Reviewing a minibinder for an ATP-grasp domain-containing protein

The site posed a mixed chemical problem: a binder had to cover hydrophobic side chains on strands and loops while accommodating exposed backbone and nearby acidic residues. It belonged to an ATP-grasp domain-containing protein from candidate-phylum bacteria, and the sequence used may represent a single domain. All structures and binding effects described here were computed, and none was measured.

Target sequence: MLSFKETNALLIKYNLPVAKTILLAGVNLIEGELEKATEQVGFPLVLKVFSTNVLHRTEKNLLKTNIQNEKEAQQAFSEFILKSKNDKGFEGILVQEQLQGLELFCGLKQDQVFGSIIMFGLGGIFVEALNDIAFGICPLTPKEAKEMITSLKGKKVLGGFRNQPKVDLNVLALLLRQISILGAKNPQIKEVDFNPIIAKGKTIKIADVKILK

Starting binder, a helical design of 63 residues: MSAEDKAGERERRAYIRRLRKRFPKSPVLMRFIDRLDAIEKPTAEEAGETMAKYDKILALAGQ

Here is the predicted structure of the unmutated complex.
Amino acid sequence: MLSFKETNALLIKYNLPVAKTILLAGVNLIEGELEKATEQVGFPLVLKVFSTNVLHRTEKNLLKTNIQNEKEAQQAFSEFILKSKNDKGFEGILVQEQLQGLELFCGLKQDQVFGSIIMFGLGGIFVEALNDIAFGICPLTPKEAKEMITSLKGKKVLGGFRNQPKVDLNVLALLLRQISILGAKNPQIKEVDFNPIIAKGKTIKIADVKILK
Amino acid sequence: MSAEDKAGERERRAYIRRLRKRFPKSPVLMRFIDRLDAIEKPTAEEAGETMAKYDKILALAGQ
Repeated sequence: MLSFKETNALLIKYNLPVAKTILLAGVNLIEGELEKATEQVGFPLVLKVFSTNVLHRTEKNLLKTNIQNEKEAQQAFSEFILKSKNDKGFEGILVQEQLQGLELFCGLKQDQVFGSIIMFGLGGIFVEALNDIAFGICPLTPKEAKEMITSLKGKKVLGGFRNQPKVDLNVLALLLRQISILGAKNPQIKEVDFNPIIAKGKTIKIADVKILK
Repeated sequence: MSAEDKAGERERRAYIRRLRKRFPKSPVLMRFIDRLDAIEKPTAEEAGETMAKYDKILALAGQ
């Protein structure tokens, strides 16, 4: 798995919208720097461990959401340092803005027959129980990005079905195209997992990404 | 090319023809079909594996 620095460099290069995130690492893994980071990010916020050895933070209790104040942040920070003392892949603790919106996922995978494949969906039961995944070949044209979105069986959820936030489909299509350009230009990357992507109106940001070489 | 390879190629060509009839107005799916079509003279095993791979993609997409 790529390091945080390597991952962040790719996200910047392709102008991908990411949740505001500050990594506290090495000599900066102290309460004074945490306080600076929480002031920059603002509450509510998320703390999470970044480690090249950790794929599933929730199952390992390495993620704390909806942190409302500095006391809660300091408590989670101290807990995560302690839990990570024996993790050789540990890079630090991420301080990240708490995003509101509909959770989406997007994936990239290198295939010998099809080349760089992009996958997109709503996540949860739509993927696991209903097989509601849109597939495309990188890079996407504007028409192809729109087709991937509208091909989802659950596409009504994107329009604000019941209490779900409405998503701007033009902004979403532009994001899918930009992700597909990253996939097309980086065939050496075997897999990328953008999960979750948080979408509300025109605000669509990547909250987590894992890149496998 | 063995008799098995020739039979596999006939099956793959028929499969591709059925896909093009099924999805004639989908530029996304047509690009996948074009990549399948572009495989030059596959063995019977390669033909089977590529058809199975696309069947799995279609299944995950609810097709």

Each round edited the current lead, meaning the best binder so far, initially the starting design.

Round 1 tried Arg31→Lys + Ile57→Glu, which was expected to bind more weakly than the current lead. In binder helix 2, Arg31 had packed against target Ile137, formed a salt bridge with Glu144 and hydrogen-bonded to the backbone of Ile137 and Pro139. Lysine kept all but the Ile137 hydrogen bond. In helix 3, glutamate gave up Ile57's packing against target Phe114 and Phe135, and binder Lys53 lost its salt bridge to target Asp111. Either edit could have been responsible, and neither was kept.

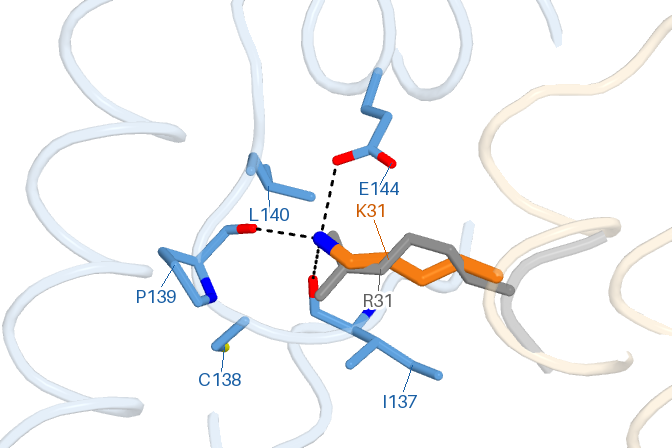
Arg31→Lys beside target Ile137, Pro139 and Glu144, with the old side chain gray, the new one orange and target residues blue. Here and below, any dashes link polar atoms that lie close in one sampled model; a bond that most other predictions lack is treated as absent in the text.

In round 2, Arg31→Glu ranked far below the current lead for predicted binding and was dropped. The variant could not be placed reliably on the target. A carboxylate would presumably repel target Glu144, and it could not donate the hydrogen bonds that arginine had offered the backbone.

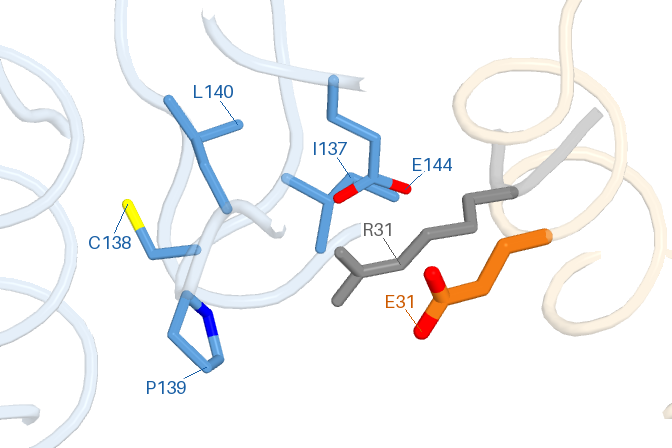
Arg31→Glu, laid onto the earlier pose, near target Ile137, Pro139 and Glu144.

Round 3's Arg31→Tyr likely lost heavily to the current lead on binding and was set aside. No convincing binding arrangement emerged. Tyrosine brought no negative charge, which suggested that avoiding repulsion was insufficient: a rigid, neutral ring seemed a poor substitute for a flexible cation reaching target Glu144 and the adjoining backbone.

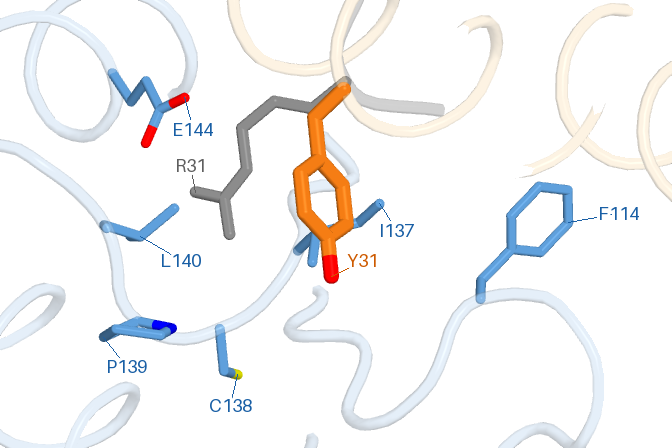
Arg31→Tyr, laid onto the earlier pose, near target Phe114, Ile137 and Glu144.

For Phe32→Met in round 4, the model predicted severely impaired binding, and the current lead stood. From binder helix 2, Phe32 had nestled among target Phe114, Ile117, Phe135, Gly136 and Ile137. With methionine, the binder's placement became uncertain. Hydrophobicity alone apparently could not replace a broad, flat ring on this patch.

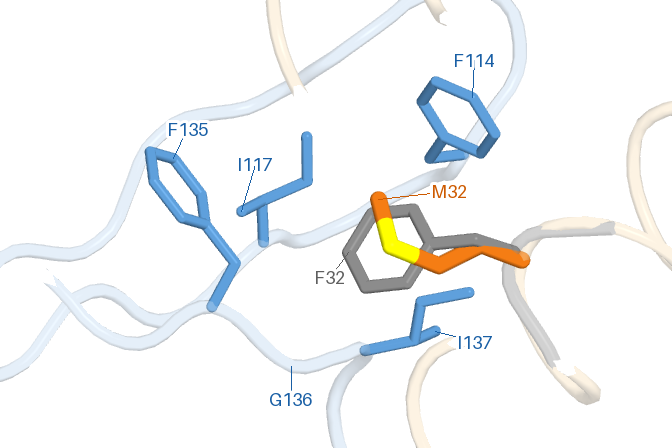
Phe32→Met with target Phe114, Ile117, Phe135, Gly136 and Ile137.

Round 5 combined Arg31→His + Phe32→Ser, a pair expected to bind far more weakly than the current lead, and it was discarded. The modelled complex was too uncertain to interpret. Histidine is shorter than arginine and mostly neutral, while serine could cover little of the target's hydrophobic patch, but their separate costs remained unknown.

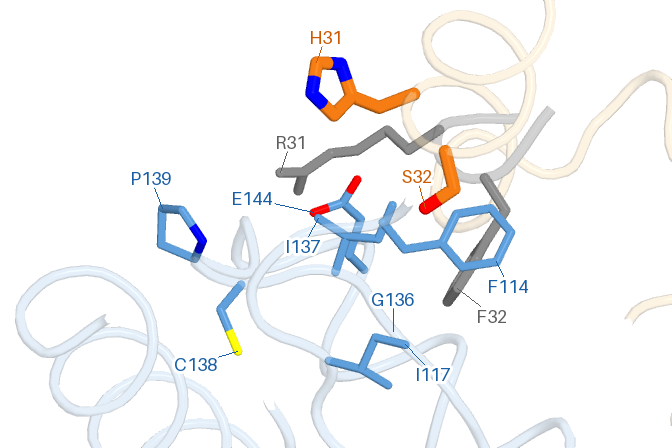
Arg31→His + Phe32→Ser, laid onto the earlier pose, near target Phe114, Ile137 and Glu144.

In round 6, Leu29→Trp + Glu45→Lys ranked above the current lead for predicted binding, and both edits were carried forward. Leu29, in binder helix 2, had only grazed target Glu147, whereas the larger tryptophan rested against target Phe135. Position 45, in helix 3, made no lasting contact before or after. Added aromatic packing was a plausible cause, as was a more favorable charge near an acidic site, but neither edit was tested alone.

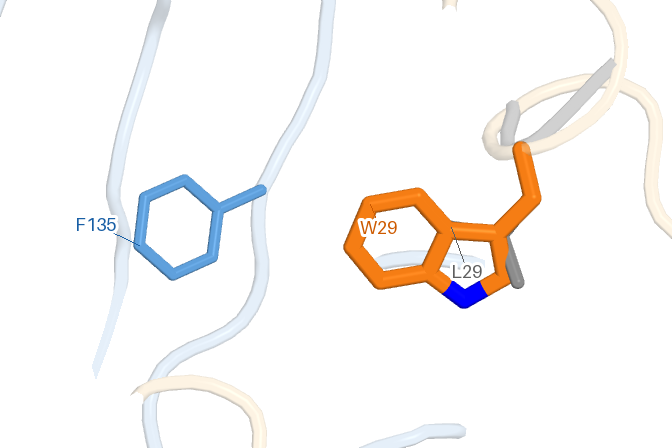
Leu29→Trp beside target Phe135.

Round 7's Phe32→Leu likely lost to the new current lead by a wide margin and was rejected. Leucine still met target Phe114 and Ile137 but no longer reached Ile117, Phe135 or Gly136. Binder Trp29 also came away from target Phe135. The smaller, branched side chain appeared to fill only part of the ring's space.

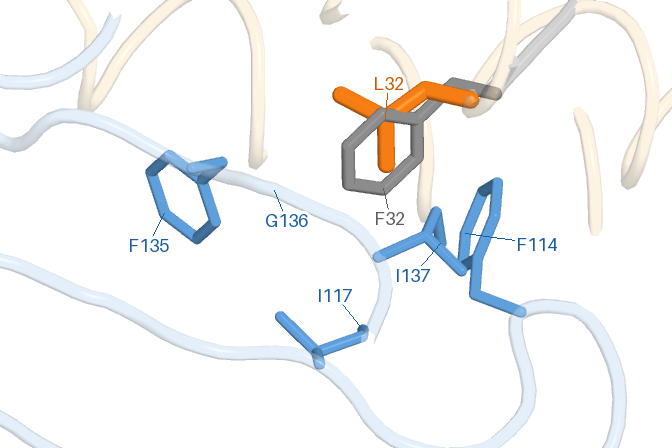
Phe32→Leu with target Phe114, Ile117, Phe135, Gly136 and Ile137.

For Arg35→Thr in round 8, the model indicated impaired binding, so arginine stayed. In binder helix 2, Arg35 had lain against target Phe114 and Ile137 and hydrogen-bonded to the Phe114 backbone. Threonine retained only the Phe114 packing, probably for lack of reach. Binder Trp29 and Ile39 also lost their packing against target Phe135 and Val113, respectively.

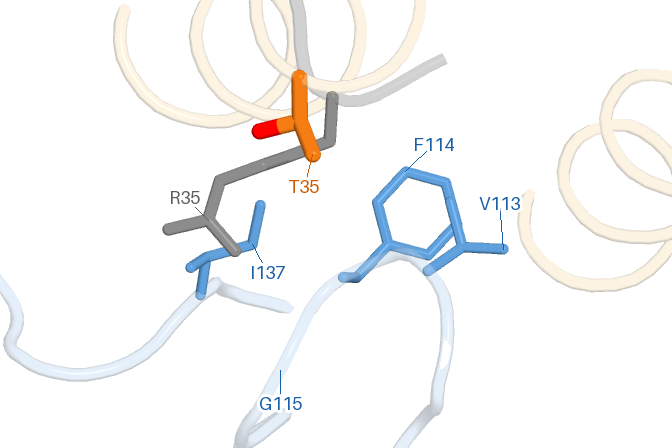
Arg35→Thr near target Val113, Phe114, Gly115 and Ile137.

Round 9 tried Ala7→Lys, which was expected to bind about as tightly as the current lead and was not adopted. Neither side chain at this position in binder helix 1 engaged the target consistently. Binder Thr50 stopped packing against target Val113, at no evident cost.

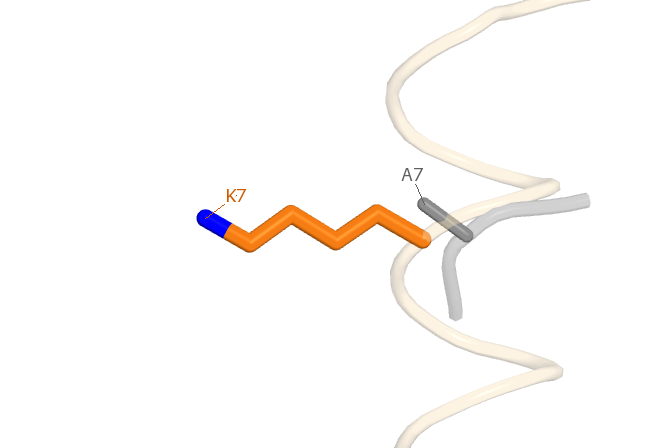
Ala7→Lys, with no target residue close enough to draw.

In round 10, Ile39→Val ranked roughly level with the current lead for predicted binding, and isoleucine stayed. This binder loop residue had leaned on target Val113, which the shorter valine only brushed. That contact therefore seemed to contribute little.

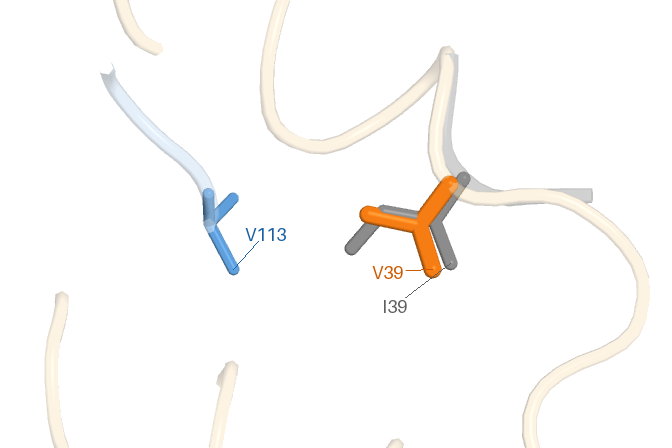
Ile39→Val beside target Val113.

Round 11's Tyr54→Trp likely tied with the current lead on binding and was not kept. Either ring, projecting from binder helix 3, packed against target Phe114, and binder Leu60 gained contact with target Ile133. Extra aromatic surface here apparently offered no net advantage.

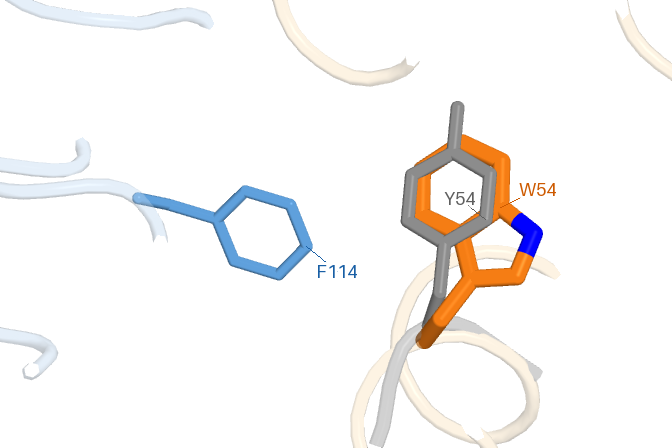
Tyr54→Trp beside target Phe114.

For Leu36→Phe in round 12, the model reported essentially unaltered binding, leaving the current lead in place. At this position in binder helix 2, both side chains merely skimmed target Val113 and Phe114. Binder Leu60 gained a backbone hydrogen bond with target Ile133, while binder Trp29 lost its packing against target Phe135. These changes may have cancelled, or each may have mattered little.

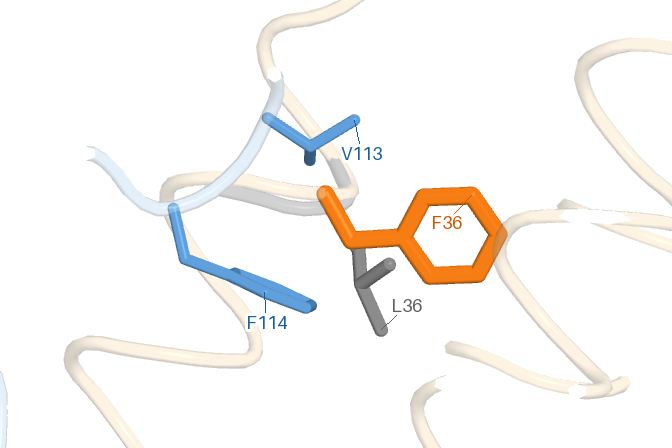
Leu36→Phe near target Val113 and Phe114.

Round 13 tried Phe32→Ile, which was expected to bind far more weakly than the current lead and was dropped. No dependable complex was obtained. As with methionine and leucine, an aliphatic side chain seemed unable to reproduce the ring's fit among target Phe114, Phe135 and their neighbors.

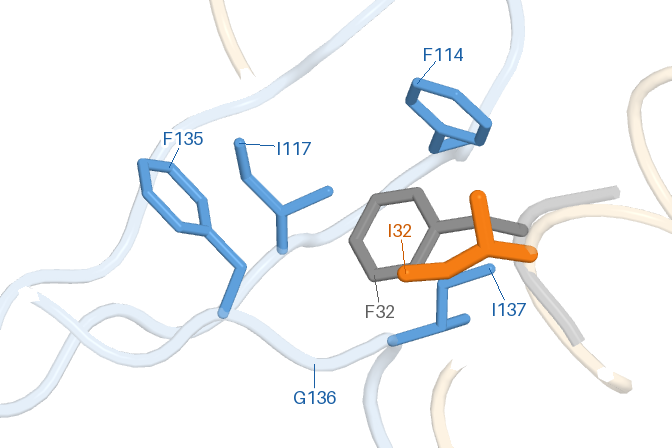
Phe32→Ile with target Phe114, Ile117, Phe135, Gly136 and Ile137.

In round 14, Tyr54→Met ranked above the current lead for predicted binding and was carried forward. Methionine packed against target Phe114 as tyrosine had, and the backbones of binder Leu60 and target Ile133 became hydrogen-bonded. A flexible chain may have settled against Phe114 more easily than tyrosine or tryptophan could. The contacts alone did not explain the gain, since the same hydrogen bond had appeared in round 12 without benefit.

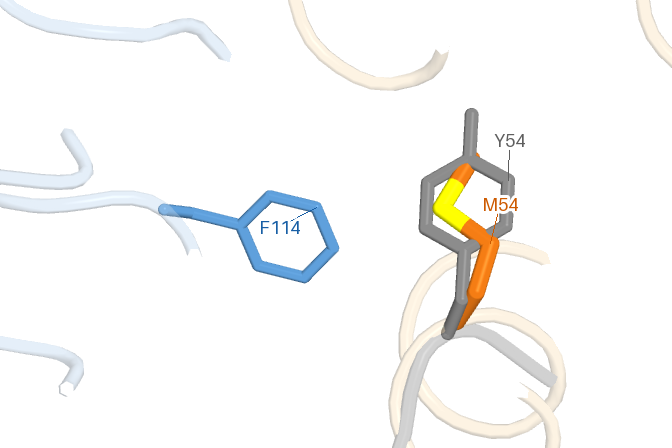
Tyr54→Met beside target Phe114.

Round 15's Arg31→Gln + Ala61→His likely lost to the new current lead on binding, and neither edit was retained. Glutamine still packed against target Ile137, but it traded the Glu144 salt bridge for a hydrogen bond and gave up arginine's bonds to the backbone of Ile137, Cys138 and Pro139. In binder helix 3, histidine preserved alanine's contact with target Phe135, added packing against Ser151 and hydrogen-bonded to the Ile133 backbone, while its own backbone bonded to target Lys153. The losses at position 31 plausibly outweighed these gains, although the edits were not separated.

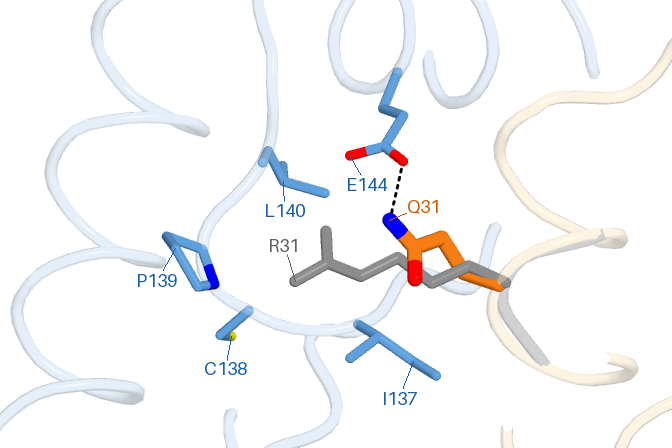
Arg31→Gln near target Ile137, Cys138, Pro139 and Glu144.

For Ala59→Glu + Leu60→Tyr in round 16, the model showed little change in binding, and the current lead stood. Both positions lay near the end of binder helix 3. Residue 59 remained in only glancing contact with target Asn131. Tyrosine reproduced leucine's packing against target Phe135 and its backbone bond with Ile133, so the larger ring seemed to add nothing useful.

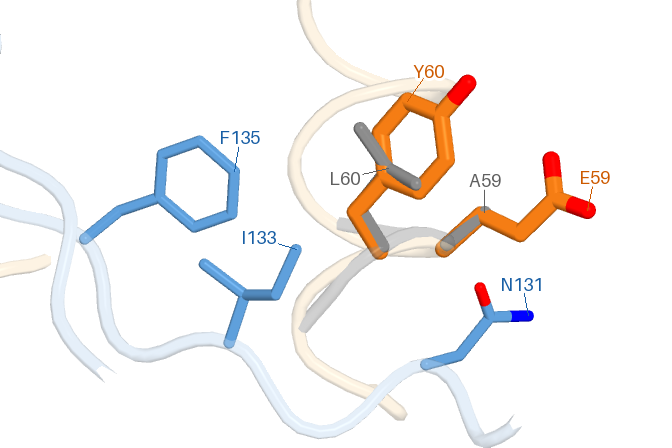
Ala59→Glu + Leu60→Tyr near target Asn131, Ile133 and Phe135.

Round 17 tried Leu60→Ala, which was expected to bind about as tightly as the current lead and was not adopted. Alanine still touched target Phe135, though the backbone bond with target Ile133 disappeared. Together with the tyrosine variant, this suggested that neither side-chain bulk nor that bond counted for much here.

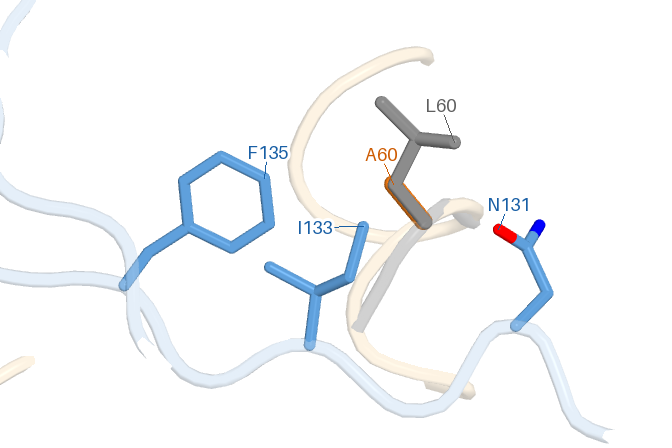
Leu60→Ala near target Asn131, Ile133 and Phe135.

The best design overall came from round 14 and carried Leu29→Trp + Glu45→Lys + Tyr54→Met. Its predicted binding was far better than that of the start, and its interface was modelled with confidence.

Final sequence: MSAEDKAGERERRAYIRRLRKRFPKSPVWMRFIDRLDAIEKPTAKEAGETMAKMDKILALAGQ

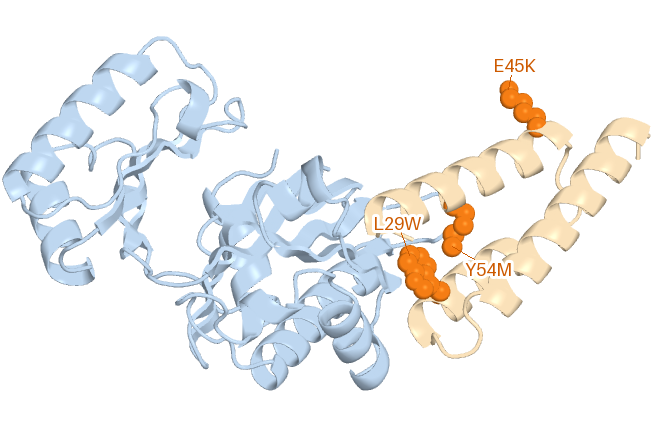
The final complex, with the target pale blue, the binder pale orange and side chains that differ from the start as orange spheres.

The predictions favored an interface built around binder helix 2. Position 31 called for arginine, able to pair with target Glu144 while bonding to the backbone from Ile137 to Pro139. Position 32 called for phenylalanine on the target patch around Phe114 and Phe135, and position 35 did better with arginine's reach than with threonine. In helix 3, methionine at 54 was preferred to either aromatic residue examined. Binder Trp29 and Lys45 were favored as a pair, with the cause unresolved, since Trp29's packing against target Phe135 was not a feature of the final interface.

Binder positions 7, 36, 39, 59 and 60 tolerated the substitutions tried without a predicted gain. The computed results argued most strongly against acidic or aromatic residues at 31 and aliphatic replacements at 32. They also discouraged shortening Arg35 and, less certainly, placing a charge where binder Ile57 covered the target's phenylalanines.